The target is a thioredoxin family protein from an unclassified Haladaptatus: MTVTLKDFYADWCGPCKTQDPILDELEEDWGDVSFEKVNVDEEQDIANEYQVRSLPTLIIENDDGVVERFVGVTQREDIEAALEKASA

The starting nanobody, numbered sequentially along its chain: EVQLVESGGGLVQAGGSLRLSCAASGSISSIVRMGWYRQAPGKQRVVVASIDSGGNTDYSNSVKGRFTISRDNAKNTVYLQMNSLKPEDTAVYYCWLADSNFIMYWGQGTQVTVSS

Predicted structure:
Amino acid sequence: MTVTLKDFYADWCGPCKTQDPILDELEEDWGDVSFEKVNVDEEQDIANEYQVRSLPTLIIENDDGVVERFVGVTQREDIEAALEKASA
Amino acid sequence: EVQLVESGGGLVQAGGSLRLSCAASGSISSIVRMGWYRQAPGKQRVVVASIDSGGNTDYSNSVKGRFTISRDNAKNTVYLQMNSLKPEDTAVYYCWLADSNFIMYWGQGTQVTVSS
Repeated sequence: MTVTLKDFYADWCGPCKTQDPILDELEEDWGDVSFEKVNVDEEQDIANEYQVRSLPTLIIENDDGVVERFVGVTQREDIEAALEKASA
Repeated sequence: EVQLVESGGGLVQAGGSLRLSCAASGSISSIVRMGWYRQAPGKQRVVVASIDSGGNTDYSNSVKGRFTISRDNAKNTVYLQMNSLKPEDTAVYYCWLADSNFIMYWGQGTQVTVSS
């Protein structure tokens, strides 16, 4: 089961910068998960595909599709629960 | 809730100029950024320009030096001055904004057509 976390952000988004260190720490501990950053100013198609309307937005998906969606700054505990669900 | 109304599109000869306007109305929290996207037929929607509340601008490389974005904070309005227009600038131009909660809103778009 391939697990991906997509982090939808923009360079002008202050809360996105608050989210960054949380994701950096998670990436260290979750080496089997693909962490992808999606800049909405550069990847509008992808943002539209996932219906991203606010920033930051985290989408966790596996081979079966989207497992969880988080809007706004999301804490490590909630993200880890979704990653465990996606890995199961 | 929040409404964005674009105006100023139309048909123009290559080398000409157009000025787009977009007025935001409704129950608006503070606006942190406003800007423009465009979508040419059969192509992906791409960034054109944006401007924050302090007047800091960002432009795509394809429009730098030809387009100028500005805003009127009192009117919650953003403008795009498009000079030296080329046929490849033909697209639907969409206004957008992000509020202080970083919720994004888009307008319905205005057609710009540049003939050779």

All structures and binding outcomes here are computed, and none has been measured.

Is the design with R33→L in CDR1 and F102→M in CDR3 worth pursuing? No, it is predicted to bind worse than the starting nanobody, which remains the template. In the template, R33 lies against target W12, and the F102 ring against target W12, C13 and P15. The new design cannot be placed reliably. A flexible methionine may be a poor substitute for a flat ring, but either swap could be responsible.

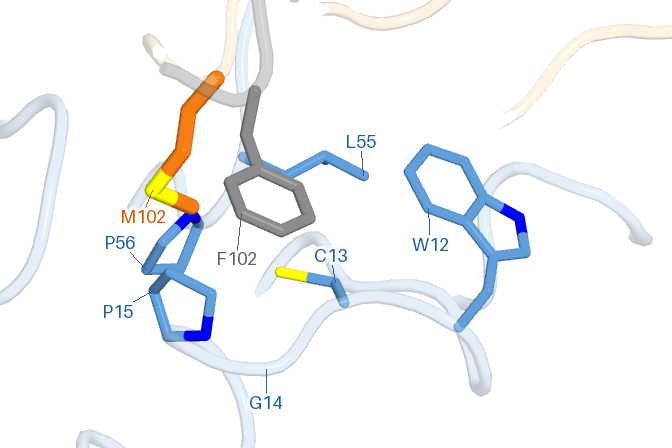
F102→M laid onto the template's pose near target W12, C13 and P15, with the old side chain gray, the new one orange and target residues blue. Dashes in these pictures mark polar contacts in a single prediction; the text counts only contacts that most of the models share.

What would G54→D in CDR2 and I103→P in CDR3 do to target engagement? The prediction is weaker engagement, so the template stays. Binder G54 has no lasting contact, and I103 only grazes target R53 and S54. The design finds no dependable pose. Proline might distort the backbone between binder residues 102 and 104, which hydrogen-bond to the backbone of target L55 and R53, respectively.

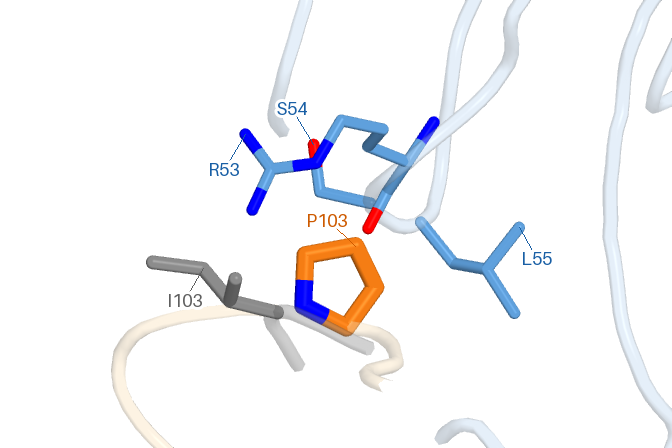
I103→P laid onto the template's pose beside target R53, S54 and L55.

Should the CDR3 swaps W96→R and A98→R go into affinity maturation? No; they are predicted to undermine binding severely. Both original residues rest on target W12, and with the arginines no convincing complex forms. Two long, charged side chains may be hard to accommodate around that largely nonpolar ring.

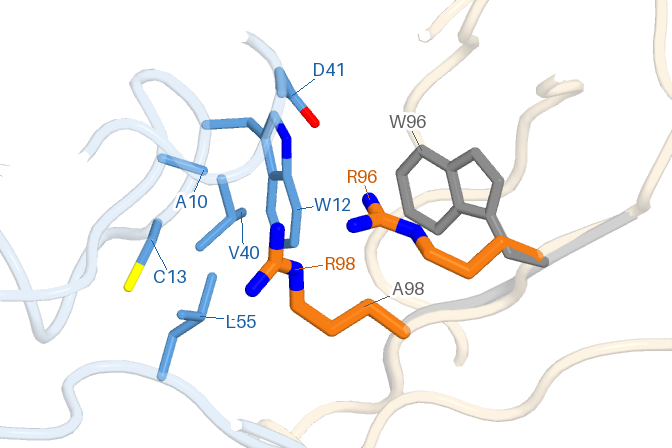
W96→R and A98→R laid onto the template's pose near target W12, D41 and L55.

Should we expect F102→Y and M104→L in CDR3 to leave binding intact, or change it? Expect a change for the better, making this design the template. Y102 keeps the old ring's contacts and adds packing on target L55. L104 loses methionine's contact with target W12 but still lies against target R53 and L55. Both backbone hydrogen bonds survive. A snugger nonpolar fit around target L55 could explain the gain, though neither swap is tested alone.

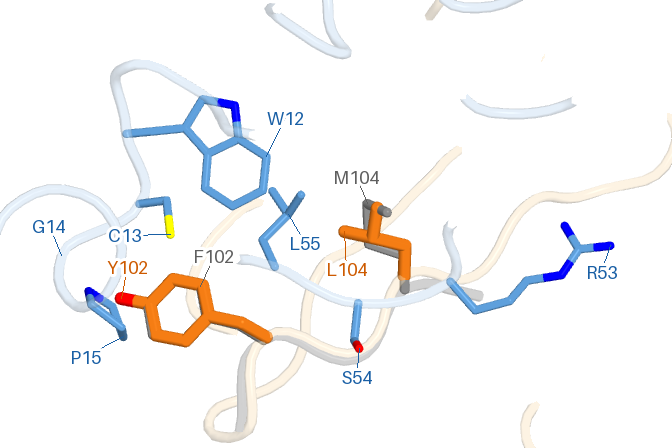
F102→Y and M104→L with target W12, P15, R53 and L55.

Does Y102→F with L104→H make a stronger binder than the template, or a weaker one? A much weaker one is predicted, and it is set aside. Its pose is too uncertain to read contacts from. Phenylalanine already served at 102 in the starting nanobody, so suspicion falls on histidine, a polar ring placed where leucine meets the greasy side chain of target L55.

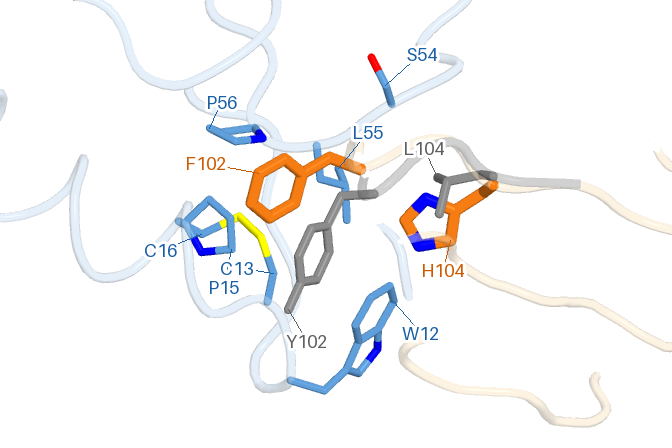
Y102→F and L104→H laid onto the template's pose near target W12, P15 and L55.

Is R33→K with Y102→D worth pursuing? No, modelled binding is far worse. K33 does not maintain arginine's contact with target W12. D102 touches only target P15, giving up the ring's other packing and the backbone hydrogen bond to target L55. The nanobody shifts and its framework finds new contacts, which apparently fail to compensate. A small acid seems ill suited to this nonpolar patch.

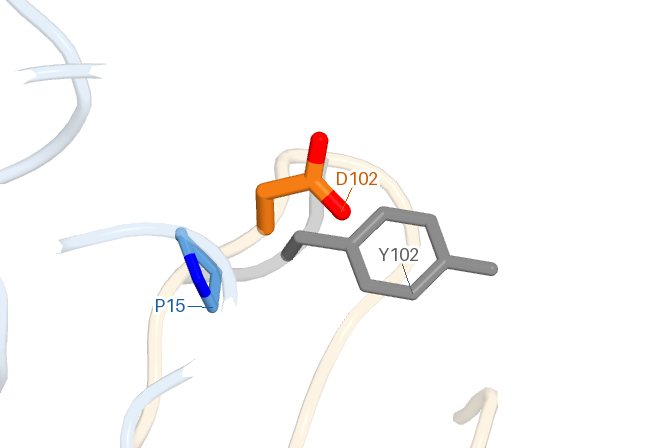
Y102→D beside target P15, with the old binder laid onto the new pose.

How would W96→F and A98→Y affect engagement? The prediction is stronger engagement, and the template takes both swaps. F96 still rests on target W12. Where alanine reached only that residue, Y98 spans target W12, P15 and L55 and hydrogen-bonds to the L55 backbone. The pose shifts: binder Y102 leaves target W12 and now lies on target P15, V71 and G72, while framework Y37 gains a hydrogen bond to target W12. Tyrosine's reach and hydroxyl plausibly help, though the swaps are not separated.

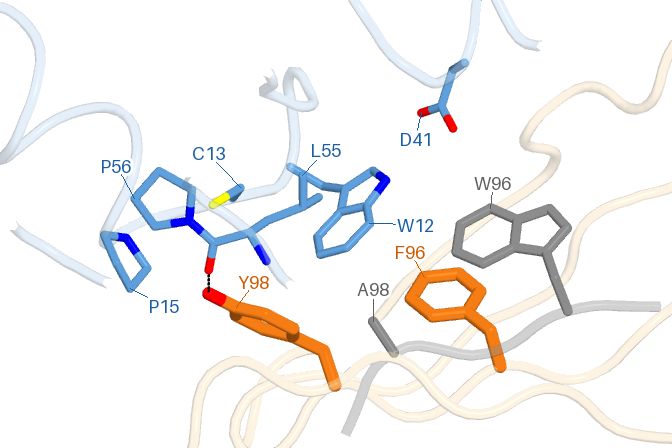
W96→F and A98→Y with target W12, P15 and L55.

Do Y98→V and Y102→H belong in affinity maturation? No; the model has them badly weakening binding, with no trustworthy pose. Valine lacks both the reach of Y98 and its hydroxyl for bonding to target L55. Histidine puts a smaller, more polar ring where Y102 covers target P15, V71 and G72. Either loss could matter.

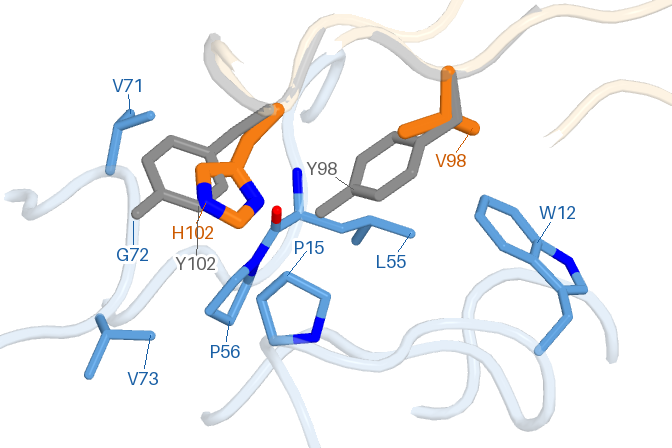
Y98→V and Y102→H laid onto the template's pose near target W12, P15, L55 and V71.

Will R33→S and Y102→L preserve binding, or alter it? They are expected to make it much worse, so the template stands. The design has no well-defined placement. Serine is probably too short to meet target W12 as arginine does, and leucine, though nonpolar, offers no flat face to target P15 and G72.

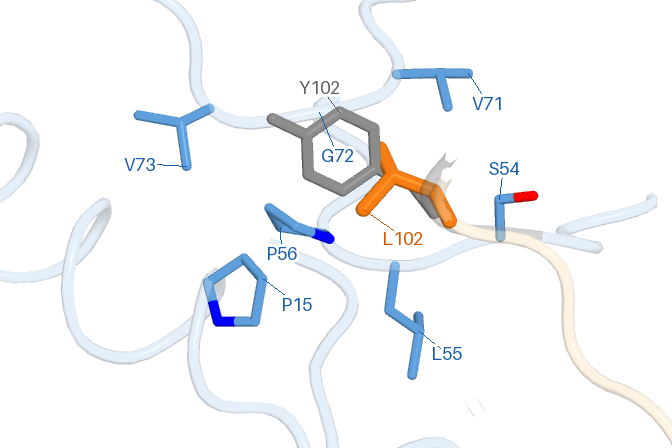
Y102→L with target P15, V71 and G72.

Which better describes the design with S50→Y in CDR2 and Y102→D, stronger or weaker? Far weaker, by prediction, and it is dropped. Binder S50 brushes target W12, yet the larger tyrosine finds no steady contact. D102 again keeps only target P15 and loses the backbone bond to target L55. In the shifted pose, binder R33 leaves target W12, and a new salt bridge from framework R45 to target D41 does not rescue the design.

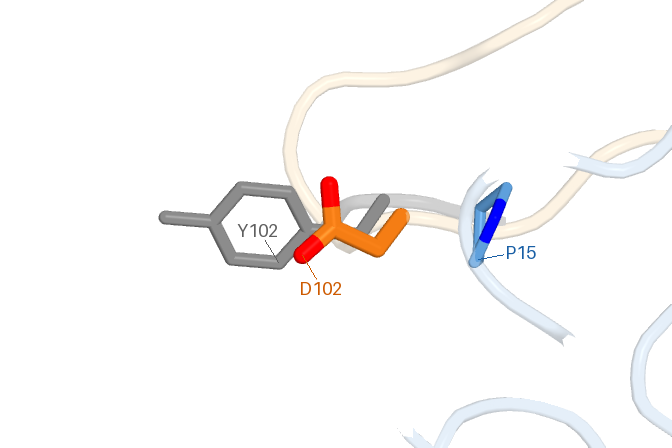
Y102→D next to target P15, with the old binder laid onto the new pose.

Is the design with Y102→F and I103→Y worth taking further? Yes, it is predicted to bind better and becomes the template. F102 keeps target P15, G72 and the backbone bond to target L55, but lets go of target V71. Y103 packs against that valine and target S54, where isoleucine only skimmed the surface. The neighboring rings appear to share the work, turning a marginal position into a useful one.

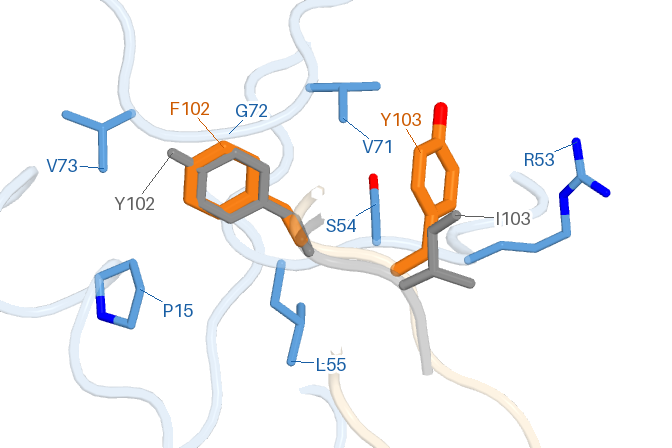
Y102→F and I103→Y with target P15, S54, V71 and G72.

What follows for engagement from Y98→L and F102→R? Much weaker engagement is predicted, and neither swap is kept. No reliable pose emerges. Leucine cannot make tyrosine's side-chain hydrogen bond to target L55, and arginine brings a charge to the uncharged surface of target P15 and G72, so both swaps are plausible causes.

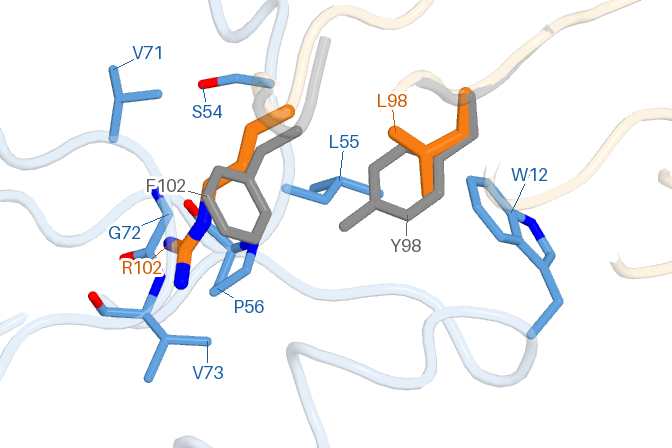
Y98→L and F102→R laid onto the template's pose near target W12, L55 and G72.

Should Y98→K and L104→I advance to affinity maturation? No; computed binding falls sharply and the pose is unresolved. Both original residues pack on target W12 and L55. Lysine replaces a ring with a flexible, charged chain. Isoleucine is as nonpolar as leucine but branches closer to the backbone, which may spoil the fit.

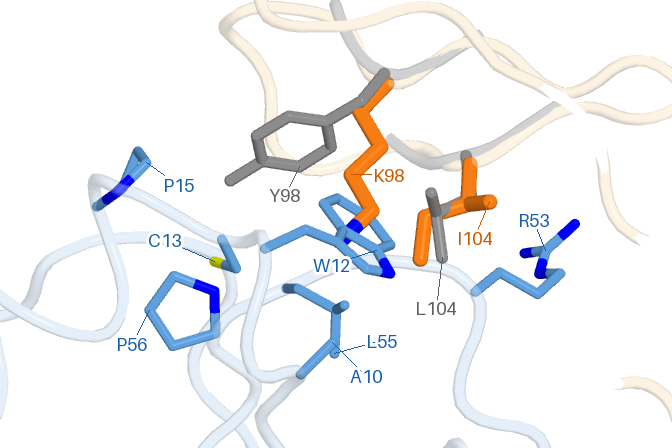
Y98→K and L104→I laid onto the template's pose near target W12, R53 and L55.

Should we expect F96→Q alone to leave binding intact, or change it? Expect it to improve binding, and this design is the new template. Phenylalanine packs on target W12, whereas glutamine hardly reaches it. Binder L104 gains packing on target R53, but binder Y37 loses its hydrogen bond to target W12 and binder Y98 leaves target P15. These contacts do not explain the gain, though the single swap shows that position 96 needs no ring in this template.

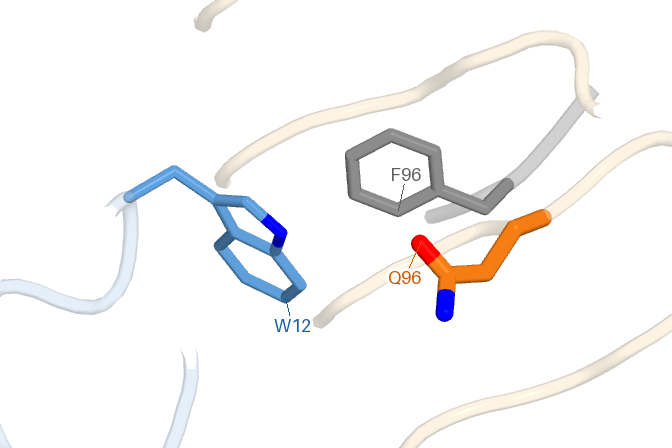
F96→Q beside target W12.

Is the design with F102→E and L104→N stronger than the template, or weaker? It is modelled as much weaker and goes no further. Both backbone hydrogen bonds remain, but E102 packs only on target P15, and N104 loses all of leucine's packing on target W12, R53 and L55. Backbone pairing seems insufficient without nonpolar side chains around it.

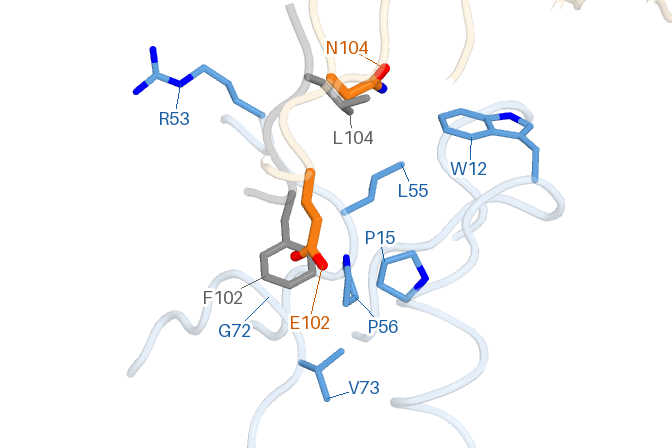
F102→E and L104→N with target W12, P15, R53 and L55.

Are Y103→F and L104→V worth pursuing? No, predicted binding is far poorer. F103 lies on target R53 instead of target S54 and V71. The shorter V104 keeps its hold on target R53 but misses target W12 and L55. The pose moves, and binder Y98 loses its hydrogen bond to target L55. Even conservative swaps, it seems, can unsettle this closely fitted loop.

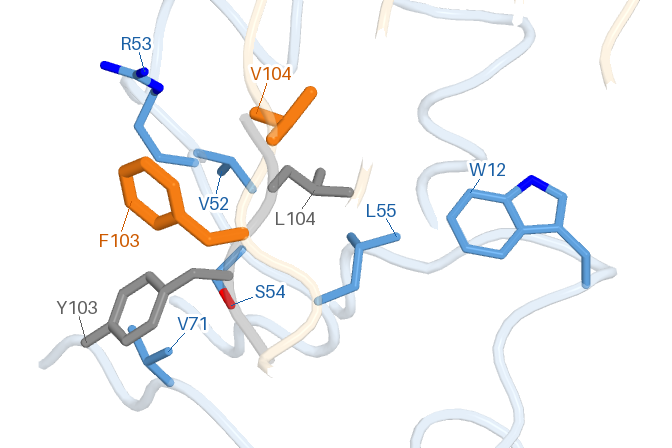
Y103→F and L104→V with target W12, R53, S54, L55 and V71.

What consequence do R33→I and Y103→L have for engagement? The model predicts a steep decline, so the template is unchanged. The design cannot be positioned with confidence. Isoleucine may not reproduce arginine's long reach to target W12, and leucine may cover target S54 and V71 less well than tyrosine. Their separate effects are unknown.

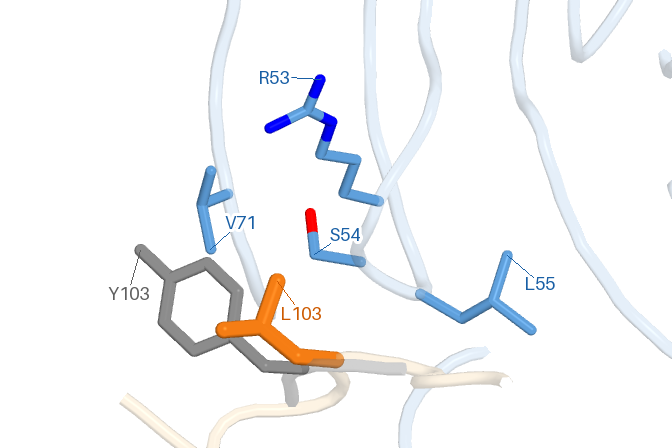
Y103→L laid onto the template's pose near target S54 and V71.

Should Y98→A and Y103→T go into affinity maturation? No; they are predicted to weaken binding. A98 still touches target W12 but loses both the packing and the hydrogen bond at target L55. T103 hydrogen-bonds to target S54 but no longer covers target V71. Binder F102 trades target G72 for target W12, C13 and L55, perhaps partly filling the space left at 98.

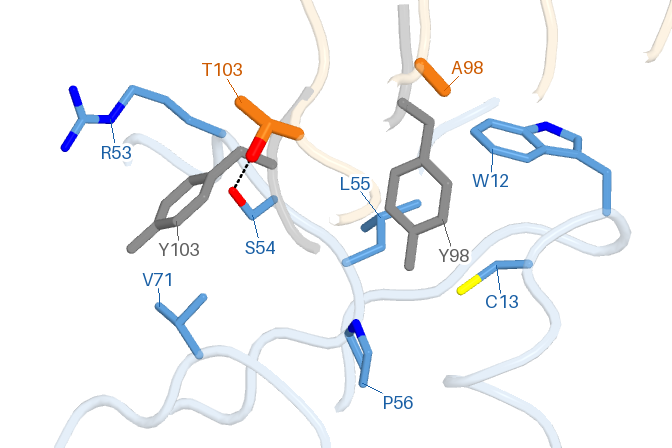
Y98→A and Y103→T with target W12, S54, L55 and V71.

The best design overall is the template that gained F96→Q: EVQLVESGGGLVQAGGSLRLSCAASGSISSIVRMGWYRQAPGKQRVVVASIDSGGNTDYSNSVKGRFTISRDNAKNTVYLQMNSLKPEDTAVYYCQLYDSNFYLYWGQGTQVTVSS

It differs from the starting nanobody by W96→Q, A98→Y, I103→Y and M104→L. It is predicted to bind far better than the start, with a confidently modelled interface.

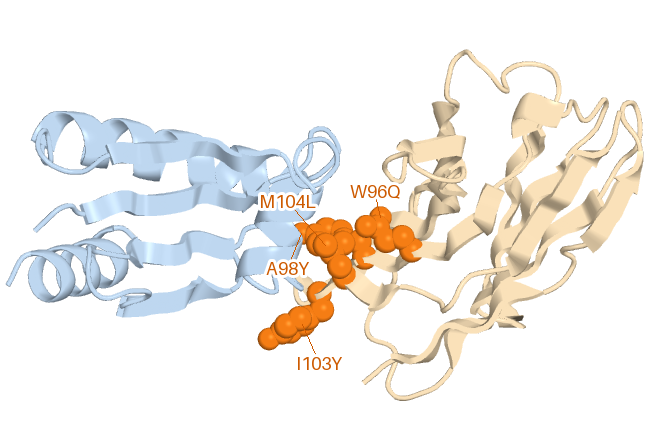
The whole final complex, with the target pale blue, the binder pale orange and side chains that differ from the start as orange spheres.

The predictions favor a CDR3 that pairs its backbone with target R53 and L55, through binder positions 104 and 102, and covers the surrounding nonpolar surface. They favor tyrosine at 98, packing on target W12 and L55 and hydrogen-bonding to the latter's backbone. Position 102 suits phenylalanine or tyrosine over target P15 and G72, position 103 tyrosine against target S54 and V71, and position 104 leucine among target W12, R53 and L55. At 96, glutamine does better than phenylalanine. Outside CDR3, the best model keeps binder R33 on target W12, binder Y37 bonded to target D41, and binder R45 bonded to target Q44.

The predictions disfavor designs with charged residues at 98 or 102, a nonaromatic or histidine side chain at 102, proline at 103, polar or beta-branched residues at 104, or any tested replacement of R33. These cautions all come from paired swaps, so the blame on any one residue remains an inference.